# Shaping a nanobody against RNA polymerase subunit sigma-24

The target, RNA polymerase subunit sigma-24 from Bacillota: MLIKQNEGEDDDALIKKYIATGKSDYFEPLVERYEKYAYIYAFSLLNNEFDAQDVVAESFLKAFTKIKQYRLDSSFKNWFLKIVHNTCFDLLRKNKKMVYLDDLENGESLYKDDALCYNNIDALDFGEVQKSLDLLPHELKVVVILRYYYDWEYKTICEFLKIPMGTLSSRLNRACKKLKNYIKEG

The starting nanobody: QVQLVESGGGMVQPGGSLRLSCAASGFTDRLYIMSWVRRAPGKGPEWVSSILTGRGFALYADSVKGRFTISRDNAKNTLYLQMNSLKPEDTALYYCAKQGPLGEGEYDDWGQGTQVTVSS

Folding the sequences together gives this model.
């Protein structure tokens, strides 16, 4: 809820007007506002320009047709990004490109002492990190994108991904550790 | 008044191609949803594809992905459905439809339909 009023009319106000009138003039600002936002997420996750463009297109069409399912007084931004997220993962599964988190570390408890490691991610430039992101399992990639590129609070990420706080913390630490090792080698 | 007129149907052999057109008039919205819906003999309506105009964003039913392409010519306000690699199960009466305000879940306006027949 950073500075919504500096970006024009509030999302919920636009959605209410769109629902009441059906006039595309009220949905169009949402497309303009969130198209790049969705593209960055999809490209960061998929590392394929054409796939990312397709995901963005499919996601807006889904949002337009399902807008009545959006509950006012929540976050349209988060609701829409959930559509983008699910569309990305559907594509990854369909194409069998999904890279899962390594089972070897399913104990997850070993990262208590590494909780501070993820603070170093704050200093990373997105352009430099993108190449390293491609080396991460998708589950780690998602938490890095949401936390450090989208600046989401931990609670919001946990609710979005439906994971416990400990799982989020462990994934961020694992991601930080892998990214630090990659950057040292490069 | 909204008017939708489909054309381009016909008979074609399996593996062939057709391009359907839907000439649209009577509204000025820039961003709206147009859809292709088909009805096979003895079956209910089946959604095929939708496009969010203005941006060209498209969505397809799984049964037609990779074979059909929806598009729009903004200058002519004409919707197209390019159908490639046609199969006998694609045989149907194809309608274009404009979704109403937010699709009250529904299509407000429909064309008359154009018949597509895929057979040896």
């Amino acid at each position: 809820m950073l500075i919504k009023q500096n970006e024009g009319e509030d999302d919920d106000a636009l959605i209410k007007k769109y629902i009441a009138t059906g006039k595309s003039d009220y949905f169009e600002p949402l497309v303009e506002r969130y198209e790049k936002y969705a593209y960055i997420y999809a490209f960061s996750l998929l590392n394929n320009e054409f796939d990312a463009q397709d995901v963005v297109a499919e996601s807006f069409l889904k949002a337009f047709t399902k807008i009545k399912q959006y509950r006012l007084d929540s976050s349209f931004k988060n609701w829409f990004l959930k559509i983008v997220h699910n569309t990305c993962f559907d594509l990854l599964r369909k194409n069998k490109k999904m890279v899962y988190l390594d089972d070897l570390e399913n104990g997850e408890s070993l990262y208590k002492d590494d909780a501070l490691c993820y603070n170093n991610i704050d200093a990373l430039d997105f352009g430099e990190v993108q190449k390293s992101l491609d080396l991460l399992p998708h589950e780690l990639k998602v938490v890095v994108i949401l936390r450090y590129y989208y600046d989401w609070e931990y609670k919001t990420i946990c609710e979005f991904l439906k994971i416990p706080m400990g799982t989020l913390s462990s994934r961020l630490n694992r991601a930080c550790k892998k990214l630090k090792n990659y950057i040292k080698e490069g | 008044q909204v008017q939708l007129v489909e054309s381009g149907g016909g008979m074609v052999q399996p593996g062939g191609s057709l391009r359907l057109s839907c000439a649209a008039s009577g509204f000025t919205d820039r961003l709206y949803i147009m859809s292709w819906v088909r009805r096979a003999p003895g079956k209910g309506p089946e959604w095929v594809s939708s496009i969010l105009t203005g941006r060209g964003f498209a969505l397809y039913a799984d049964s037609v992905k990779g074979r059909f392409t929806i598009s729009r010519d903004n200058a002519k306000n004409t919707l197209y459905l390019q159908m490639n690699s046609l199969k006998p199960e694609d045989t149907a009466l194809y309608y274009c439809a404009k979704q109403g305000p937010l699709g009250e879940g529904e299509y407000d306006d429909w064309g008359q339909g154009t018949q597509v027949t895929v057979s040896s």

The site is mostly helical. The target's Phe27, Val31, Phe60, Leu61 and Phe64 form a hydrophobic patch, accompanied by acidic residues such as Glu28, Glu35 and Asp54, and by an edge containing Tyr18, Thr65 and Lys68. The nanobody approaches with its three binding loops, CDR1, CDR2 and CDR3. Residues are numbered sequentially along each chain, without an antibody numbering scheme.

All structures and effects here are computed predictions, and no binding has been measured. Each variant is built from the best design so far, the incumbent, and compared with it.

## The hydrophobic patch and its polar borders

What happens with Leu52 to Phe and Gly103 to Ser? In CDR2, Leu52 rests against the target's Phe60, Leu61 and Phe64. Gly103, in CDR3, has no lasting contact.

Result: The pair is predicted to stabilize the complex and becomes the incumbent. Phe52 keeps those partners and adds target Phe27, while Ser103 grazes target Thr65. The binder's Glu104 gains a backbone hydrogen bond to Thr65, its Leu59 trades target Leu61 for Asp54, and its Arg55 loses a salt bridge to Glu32. The larger ring may fill the aromatic patch better, but either change could be responsible.

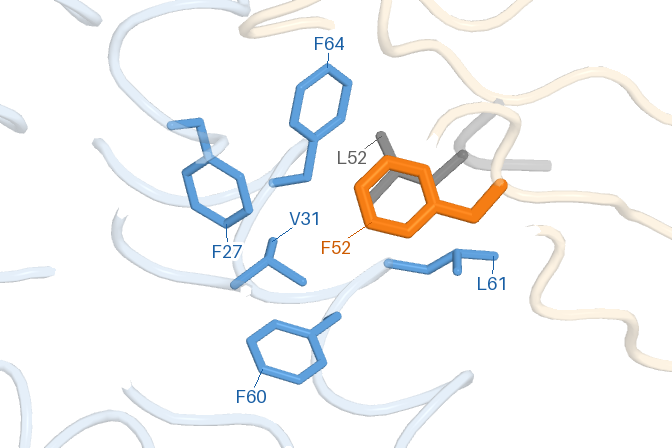
Leu52 to Phe, with the old side chain gray, the new one orange, and target Phe27, Phe60, Leu61 and Phe64 blue. These views use one predicted model apiece and draw its polar contacts as dashes; a bond that most other predictions lack is treated as absent in the text.

How do Arg55 to Gly and Glu104 to Asp fare? Arg55 lies against target Val31 and forms a salt bridge with Glu35. Glu104 makes the backbone bond to target Thr65.

Result: Computed binding goes down sharply. Asp104 keeps the backbone bond, but Gly55 holds no steady contact. New packing by the binder's Phe52 and Phe57, on Val31 and Val56 respectively, does not compensate. Losing a positive charge beside an acidic surface is a plausible cause.

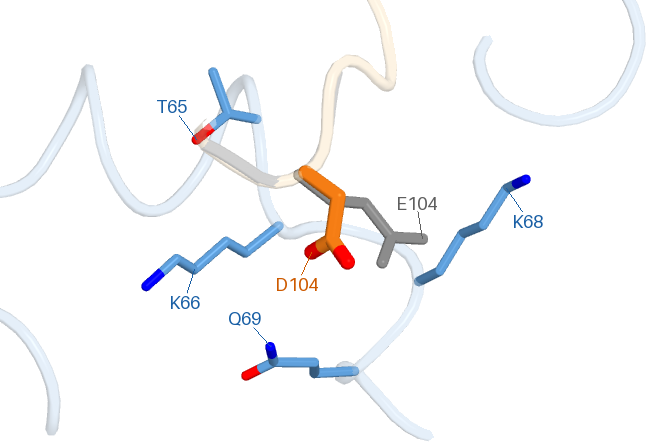
Glu104 to Asp beside target Thr65, Lys66, Lys68 and Gln69.

What if Glu104 to Asp comes with Ser103 to Asp? Both original residues meet target Thr65, the serine lightly and the glutamate through its backbone.

Result: This is predicted to destabilize the complex greatly. Asp103 still only brushes Thr65, and Asp104 loses the backbone bond. Adjacent aspartates, with their charges close to the main chain, may disturb the loop's shape.

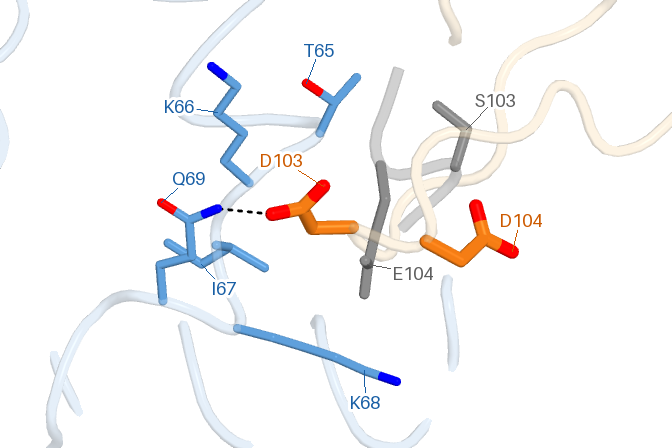
Ser103 to Asp and Glu104 to Asp near target Thr65 through Gln69.

What follows from Arg55 to Ala and Phe57 to Leu? Both original side chains contact target Val31 and Glu35, and Phe57 also reaches Ala57 and Phe60 on the target.

Result: Computed binding falls steeply, and the nanobody cannot be placed reliably, so its new contacts are unknown. Removing a salt bridge and a broad ring together probably leaves CDR2 too little to hold with.

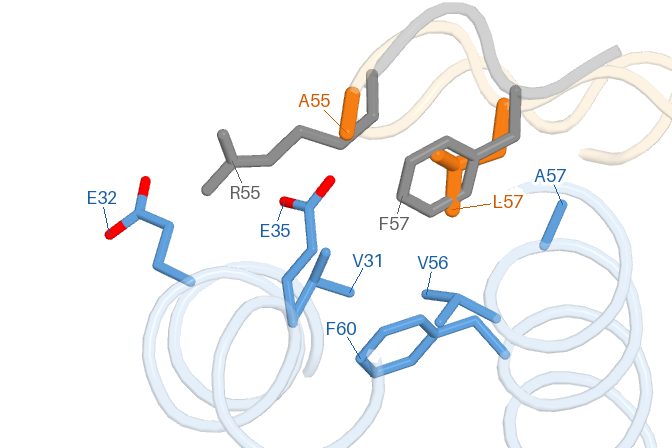
Arg55 to Ala and Phe57 to Leu with target Val31, Glu35, Ala57 and Phe60.

How does the interface respond to Ile33 to Leu and Gly105 to Glu? Ile33, in CDR1, sits on target Leu61 and Phe64, while Gly105 skims target Thr65.

Result: A large destabilization is predicted, with no dependable binding geometry. Leucine branches differently from isoleucine and may fit less snugly, or glutamate may restrict a bend that glycine allows.

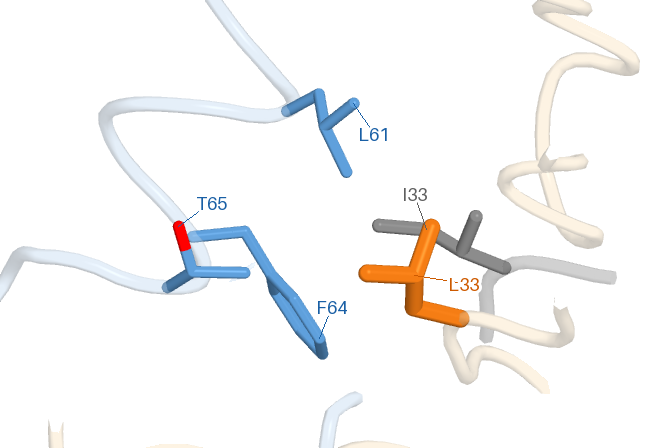
Ile33 to Leu against target Leu61, Phe64 and Thr65.

What about Ser50 to Ile with Glu104 to Asp? Ser50 makes only glancing contact with target Leu61, and Glu104 bonds to the backbone of target Thr65.

Result: Computed binding goes far down, and the pose is uncertain. Isoleucine could crowd the patch. However, Asp104 has now fared badly alongside three different changes, which casts suspicion on it without isolating its effect.

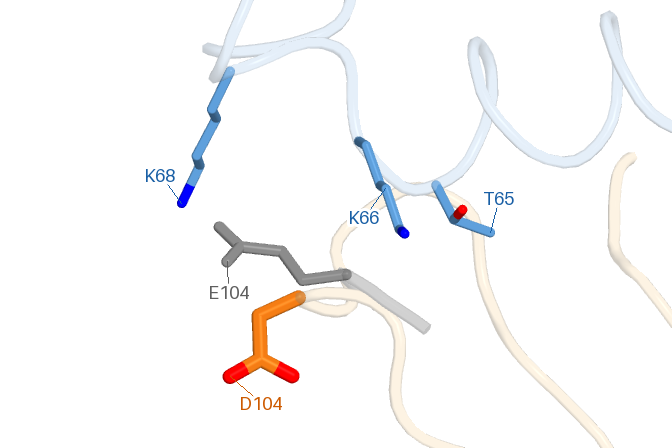
Glu104 to Asp, overlaid on the incumbent's pose, near target Thr65, Lys66 and Lys68.

## CDR3 and the neighboring loops

What do Pro101 to Trp and Ser103 to Asn do? Pro101 nestles among the target's Tyr18, Gly22 and Phe64, and Ser103 lies at the fringe of Thr65.

Result: They are predicted to destabilize the complex severely. No trustworthy arrangement emerges, though one reasonable guess is that tryptophan is too bulky for the space proline occupies.

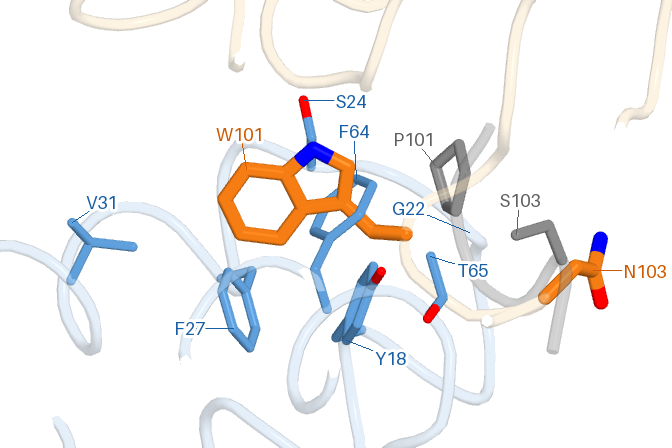
Pro101 to Trp and Ser103 to Asn, overlaid on the incumbent's pose, with target Tyr18, Gly22, Phe64 and Thr65.

Where do Arg55 to Leu and Gly105 to His lead? Arg55 supplies packing on target Val31 and a charge pair with Glu35. Gly105 hardly meets target Thr65.

Result: Computed binding drops a long way, leaving the nanobody's position unresolved. Leucine offers a hydrophobic surface but cannot form the salt bridge, which may matter, as may the loss of glycine's flexibility.

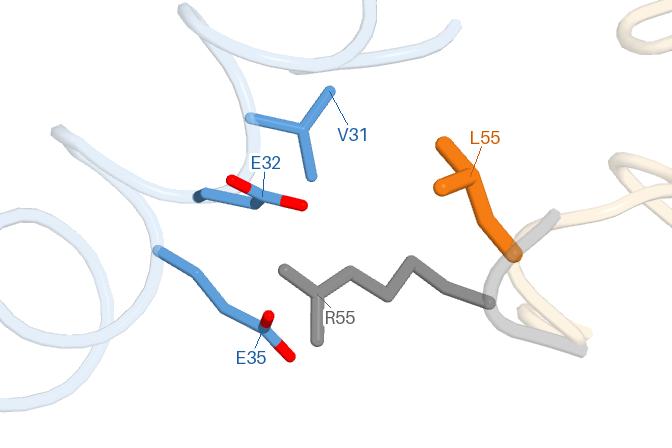
Arg55 to Leu beside target Val31, Glu32 and Glu35.

What is the effect of Leu102 to Ile with Gly105 to Glu? Leu102 leans on the target's Tyr18, Ile19 and Lys68, while Gly105 just reaches Thr65.

Result: Computed binding goes down. Ile102 keeps Ile19 and Lys68 but loses Tyr18, Glu105 finds no steady partner, and the binder's Glu104 loses its backbone bond to Thr65. That loss at an unchanged residue suggests that the loop sits differently.

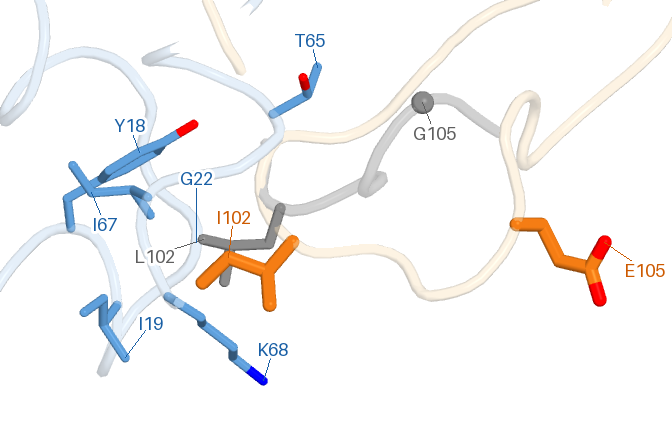
Leu102 to Ile and Gly105 to Glu with target Tyr18, Ile19, Thr65 and Lys68.

How do Ile33 to Tyr and Pro101 to Leu compare with the incumbent? Both original residues touch target Phe64, with Ile33 also meeting Leu61, and Pro101 meeting Tyr18 and Gly22.

Result: The complex is predicted to be much less stable, and its geometry is in doubt. Two larger side chains may overcrowd the space around Phe64.

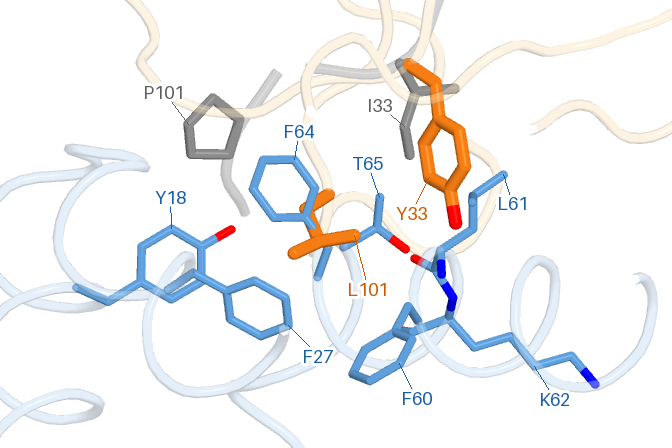
Ile33 to Tyr and Pro101 to Leu, overlaid on the incumbent's pose, near target Tyr18, Leu61 and Phe64.

## Around target Ser24 and Phe27

What comes of Phe52 to Leu together with Arg55 to Gly? Phe52 spans the target's Phe27, Phe60, Leu61 and Phe64, and Arg55 engages its Val31 and Glu35.

Result: Computed binding plunges, with no reliable pose to inspect. Leucine is accommodated at position 52 in the starting design, whereas every variant lacking Arg55 does badly, so the arginine is the likelier cause.

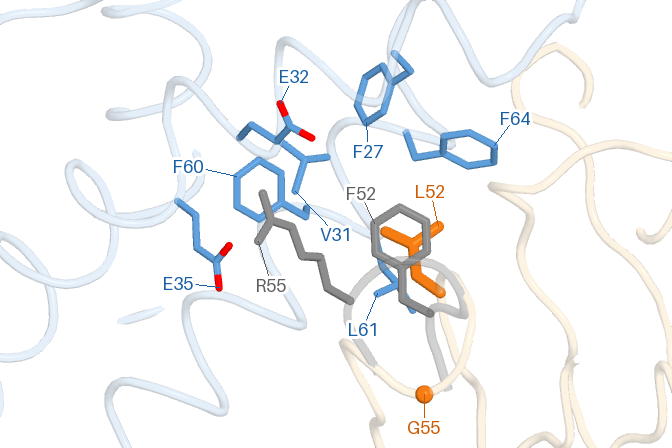
Phe52 to Leu and Arg55 to Gly with target Phe27, Val31, Glu35, Phe60 and Phe64.

What happens with Asp29 to Asn and Ser103 to Gly? Asp29, in CDR1, only grazes target Ser24, as Ser103 does target Thr65.

Result: The pair is predicted to destabilize the complex strongly, and the nanobody has no convincing placement. Such light contacts do not explain so large a loss.

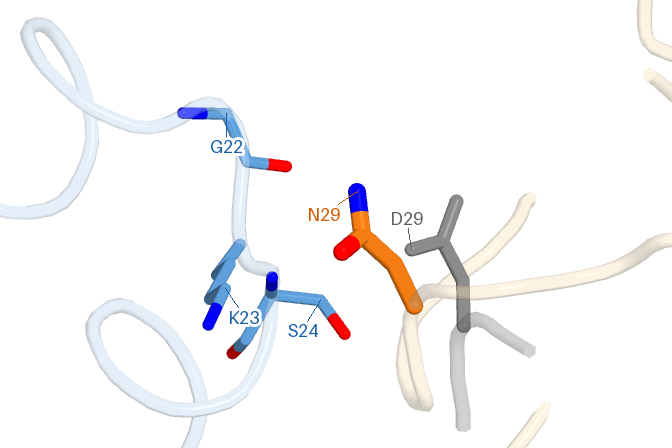
Asp29 to Asn, overlaid on the incumbent's pose, beside target Gly22, Lys23 and Ser24.

How about Leu31 to Phe and Leu59 to His? The binder's Leu31 touches target Ser24 and Phe64, and its backbone hydrogen bonds to Ser24. Leu59 lies along target Asp54, Ala57 and Glu58.

Result: Computed binding declines. Phe31 keeps the old contacts and adds target Phe27 and Val31. His59 hydrogen bonds to Asp54 and Glu58 and trades Ala57 for Leu61. The added contacts do not account for the decline, although stripping water from polar groups can cost more than new hydrogen bonds repay.

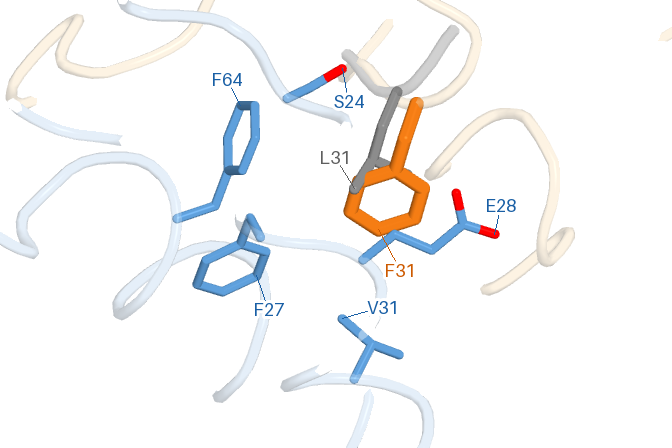
Leu31 to Phe among target Ser24, Phe27, Glu28, Val31 and Phe64.

What if Arg30 to Leu accompanies Phe52 to Leu? In this incumbent, Arg30 only brushes target Ser24 and Glu28, while Phe52 covers Phe27, Phe60, Leu61 and Phe64.

Result: This variant is predicted to destabilize the complex. Leu30 scarcely reaches Ser24, Leu52 gives up Phe27, and the binder's Leu102 loses target Tyr18. Packing seems to be surrendered with nothing gained at position 30.

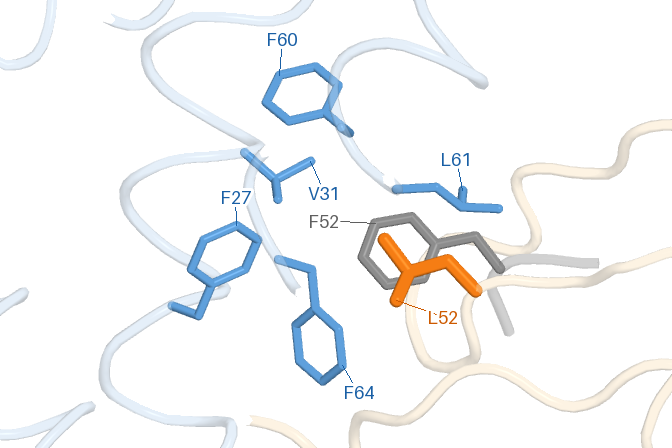
Phe52 to Leu against target Phe27, Phe60, Leu61 and Phe64.

## The CDR3 tip and the CDR1 edge

What do Pro101 to Gly and Leu102 to Gly bring? Pro101 contacts the target's Tyr18, Gly22 and Phe64, and Leu102 contacts its Tyr18, Ile19 and Lys68.

Result: Computed binding goes up, making this the new incumbent. The backbone of Gly101 hydrogen bonds to Tyr18, while Gly102 and Ser103 form backbone-to-backbone bonds with target Phe64 and Thr65, respectively. The binder's Phe52 loses target Phe60. Glycine has no side chain and permits unusual backbone angles, so the pair probably lets the loop settle close enough for its main chain to bond.

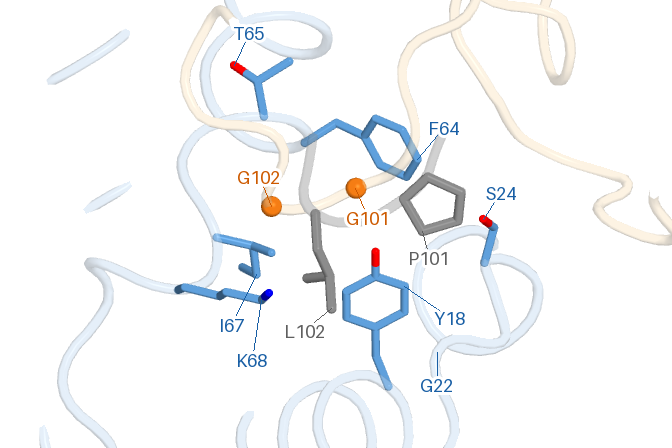
Pro101 to Gly and Leu102 to Gly with target Tyr18, Gly22, Phe64, Thr65 and Lys68.

How do Tyr32 to Leu and Gly101 to Met fare? The binder's Tyr32 has marginal contact with target Phe64, and Gly101 has its backbone bond to Tyr18.

Result: The prediction is a less stable complex. Leu32 meets target Ser24, Phe27, Glu28 and Phe64, and Met101 replaces the hydrogen bond with packing on Tyr18, Ile19, Ile67 and Lys68. Packing on target Phe60 and Leu61 also grows. However, the binder's Leu31 loses Ser24 and Phe27, and its Arg30 loses the salt bridge it makes to Asp25 in the incumbent. The new contacts may displace more useful ones.

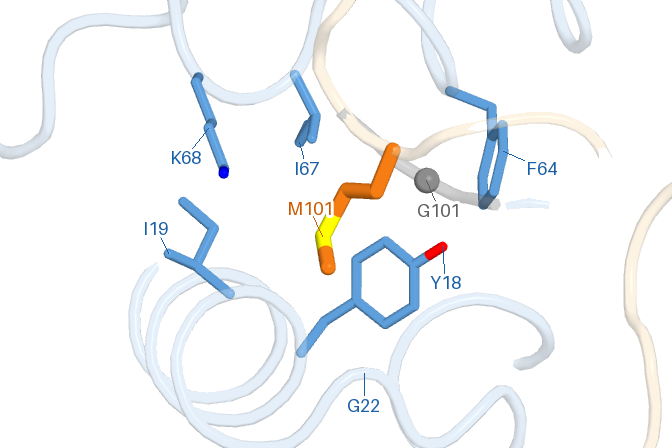
Gly101 to Met near target Tyr18, Ile19, Ile67 and Lys68.

What follows from Arg30 to Asp with Phe52 to Leu? Arg30 pairs with target Asp25, and Phe52 now rests on target Phe27, Leu61 and Phe64.

Result: These changes are predicted to stabilize the complex, and both pass into the incumbent. Asp30 gives up the salt bridge but sits against target Ser24, hydrogen bonding to its side chain and backbone. Leu52 retains Leu61 and Phe64. The binder's Leu59 regains Leu61, and its Leu31 loses Glu28. Since the other variants restoring Leu52 lose ground, Asp30 is the likelier source of the gain, though the CDR3 tip also differs here.

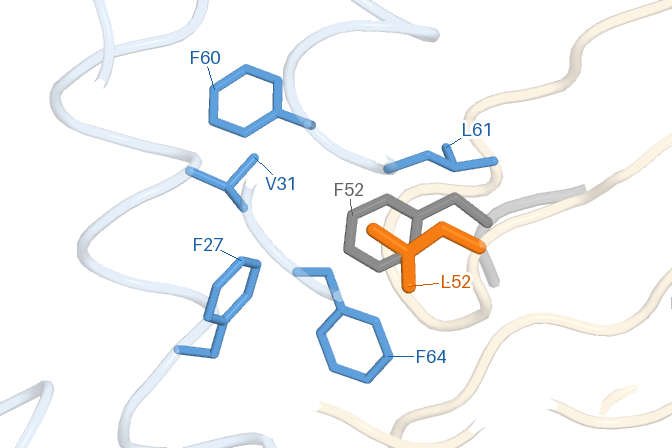
Phe52 to Leu with target Phe27, Val31, Phe60, Leu61 and Phe64.

What is the effect of Asp30 to Arg and Gly102 to Asn? Asp30 holds target Ser24, and Gly102 now bonds to the backbones of target Phe64 and Thr65.

Result: Computed binding goes down heavily. Arg30 forms a salt bridge with target Glu28, which the binder's Leu31 also touches again, and Asn102 leans on target Lys68. The hydrogen bonds from positions 30, 102 and 103 disappear, and Leu59 loses target Ala57. A side chain at 102 may push the loop away, and a flexible surface salt bridge may poorly replace the bonds to Ser24.

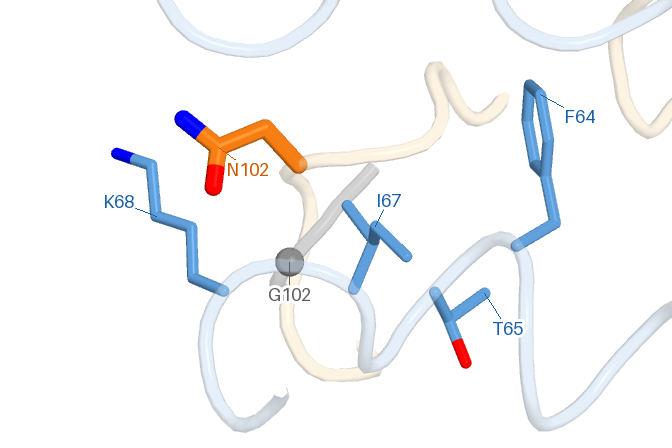
Gly102 to Asn beside target Phe64, Thr65, Ile67 and Lys68.

## The whole interface

The best design overall: QVQLVESGGGMVQPGGSLRLSCAASGFTDDLYIMSWVRRAPGKGPEWVSSILTGRGFALYADSVKGRFTISRDNAKNTLYLQMNSLKPEDTALYYCAKQGGGSEGEYDDWGQGTQVTVSS

It carries Arg30 to Asp, Pro101 to Gly, Leu102 to Gly and Gly103 to Ser, with position 52 back at leucine. Its computed binding is far better than that of the start, and its predicted interface is moderately confident.

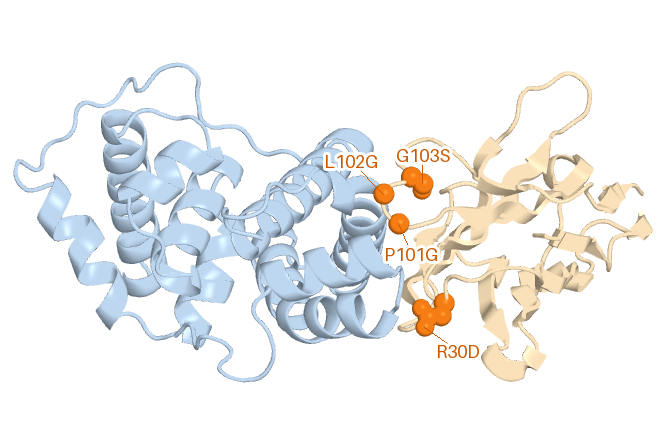
The final complex, with the target pale blue, the binder pale orange and side chains that differ from the start as orange spheres.

The predictions favor a hydrophobic center in which the binder's Leu31, Ile33, Leu52, Phe57 and Leu59 cover the target's Phe27, Val31, Phe60, Leu61 and Phe64. Position 52 accepts leucine or phenylalanine, depending on the other changes. Around that center, they favor Arg55 opposite target Glu35 and a short hydrogen bond acceptor, Asp30, at target Ser24. The framework's Asp62 and Lys65 add modelled salt bridges to target Lys94 and Asp54.

In CDR3, the preference is for glycines at 101 and 102, followed by Ser103, Glu104 and Gly105. This lays the backbone against target Phe64 and Thr65, with Glu104 also reaching Gln69.

Because the changes come in pairs, advice on single positions is an inference. Still, the predictions argue against replacing Arg55 or Ile33, shortening Glu104, or putting larger side chains at 101, 102 or 105. They favor a close backbone fit at the CDR3 tip over added side-chain bulk.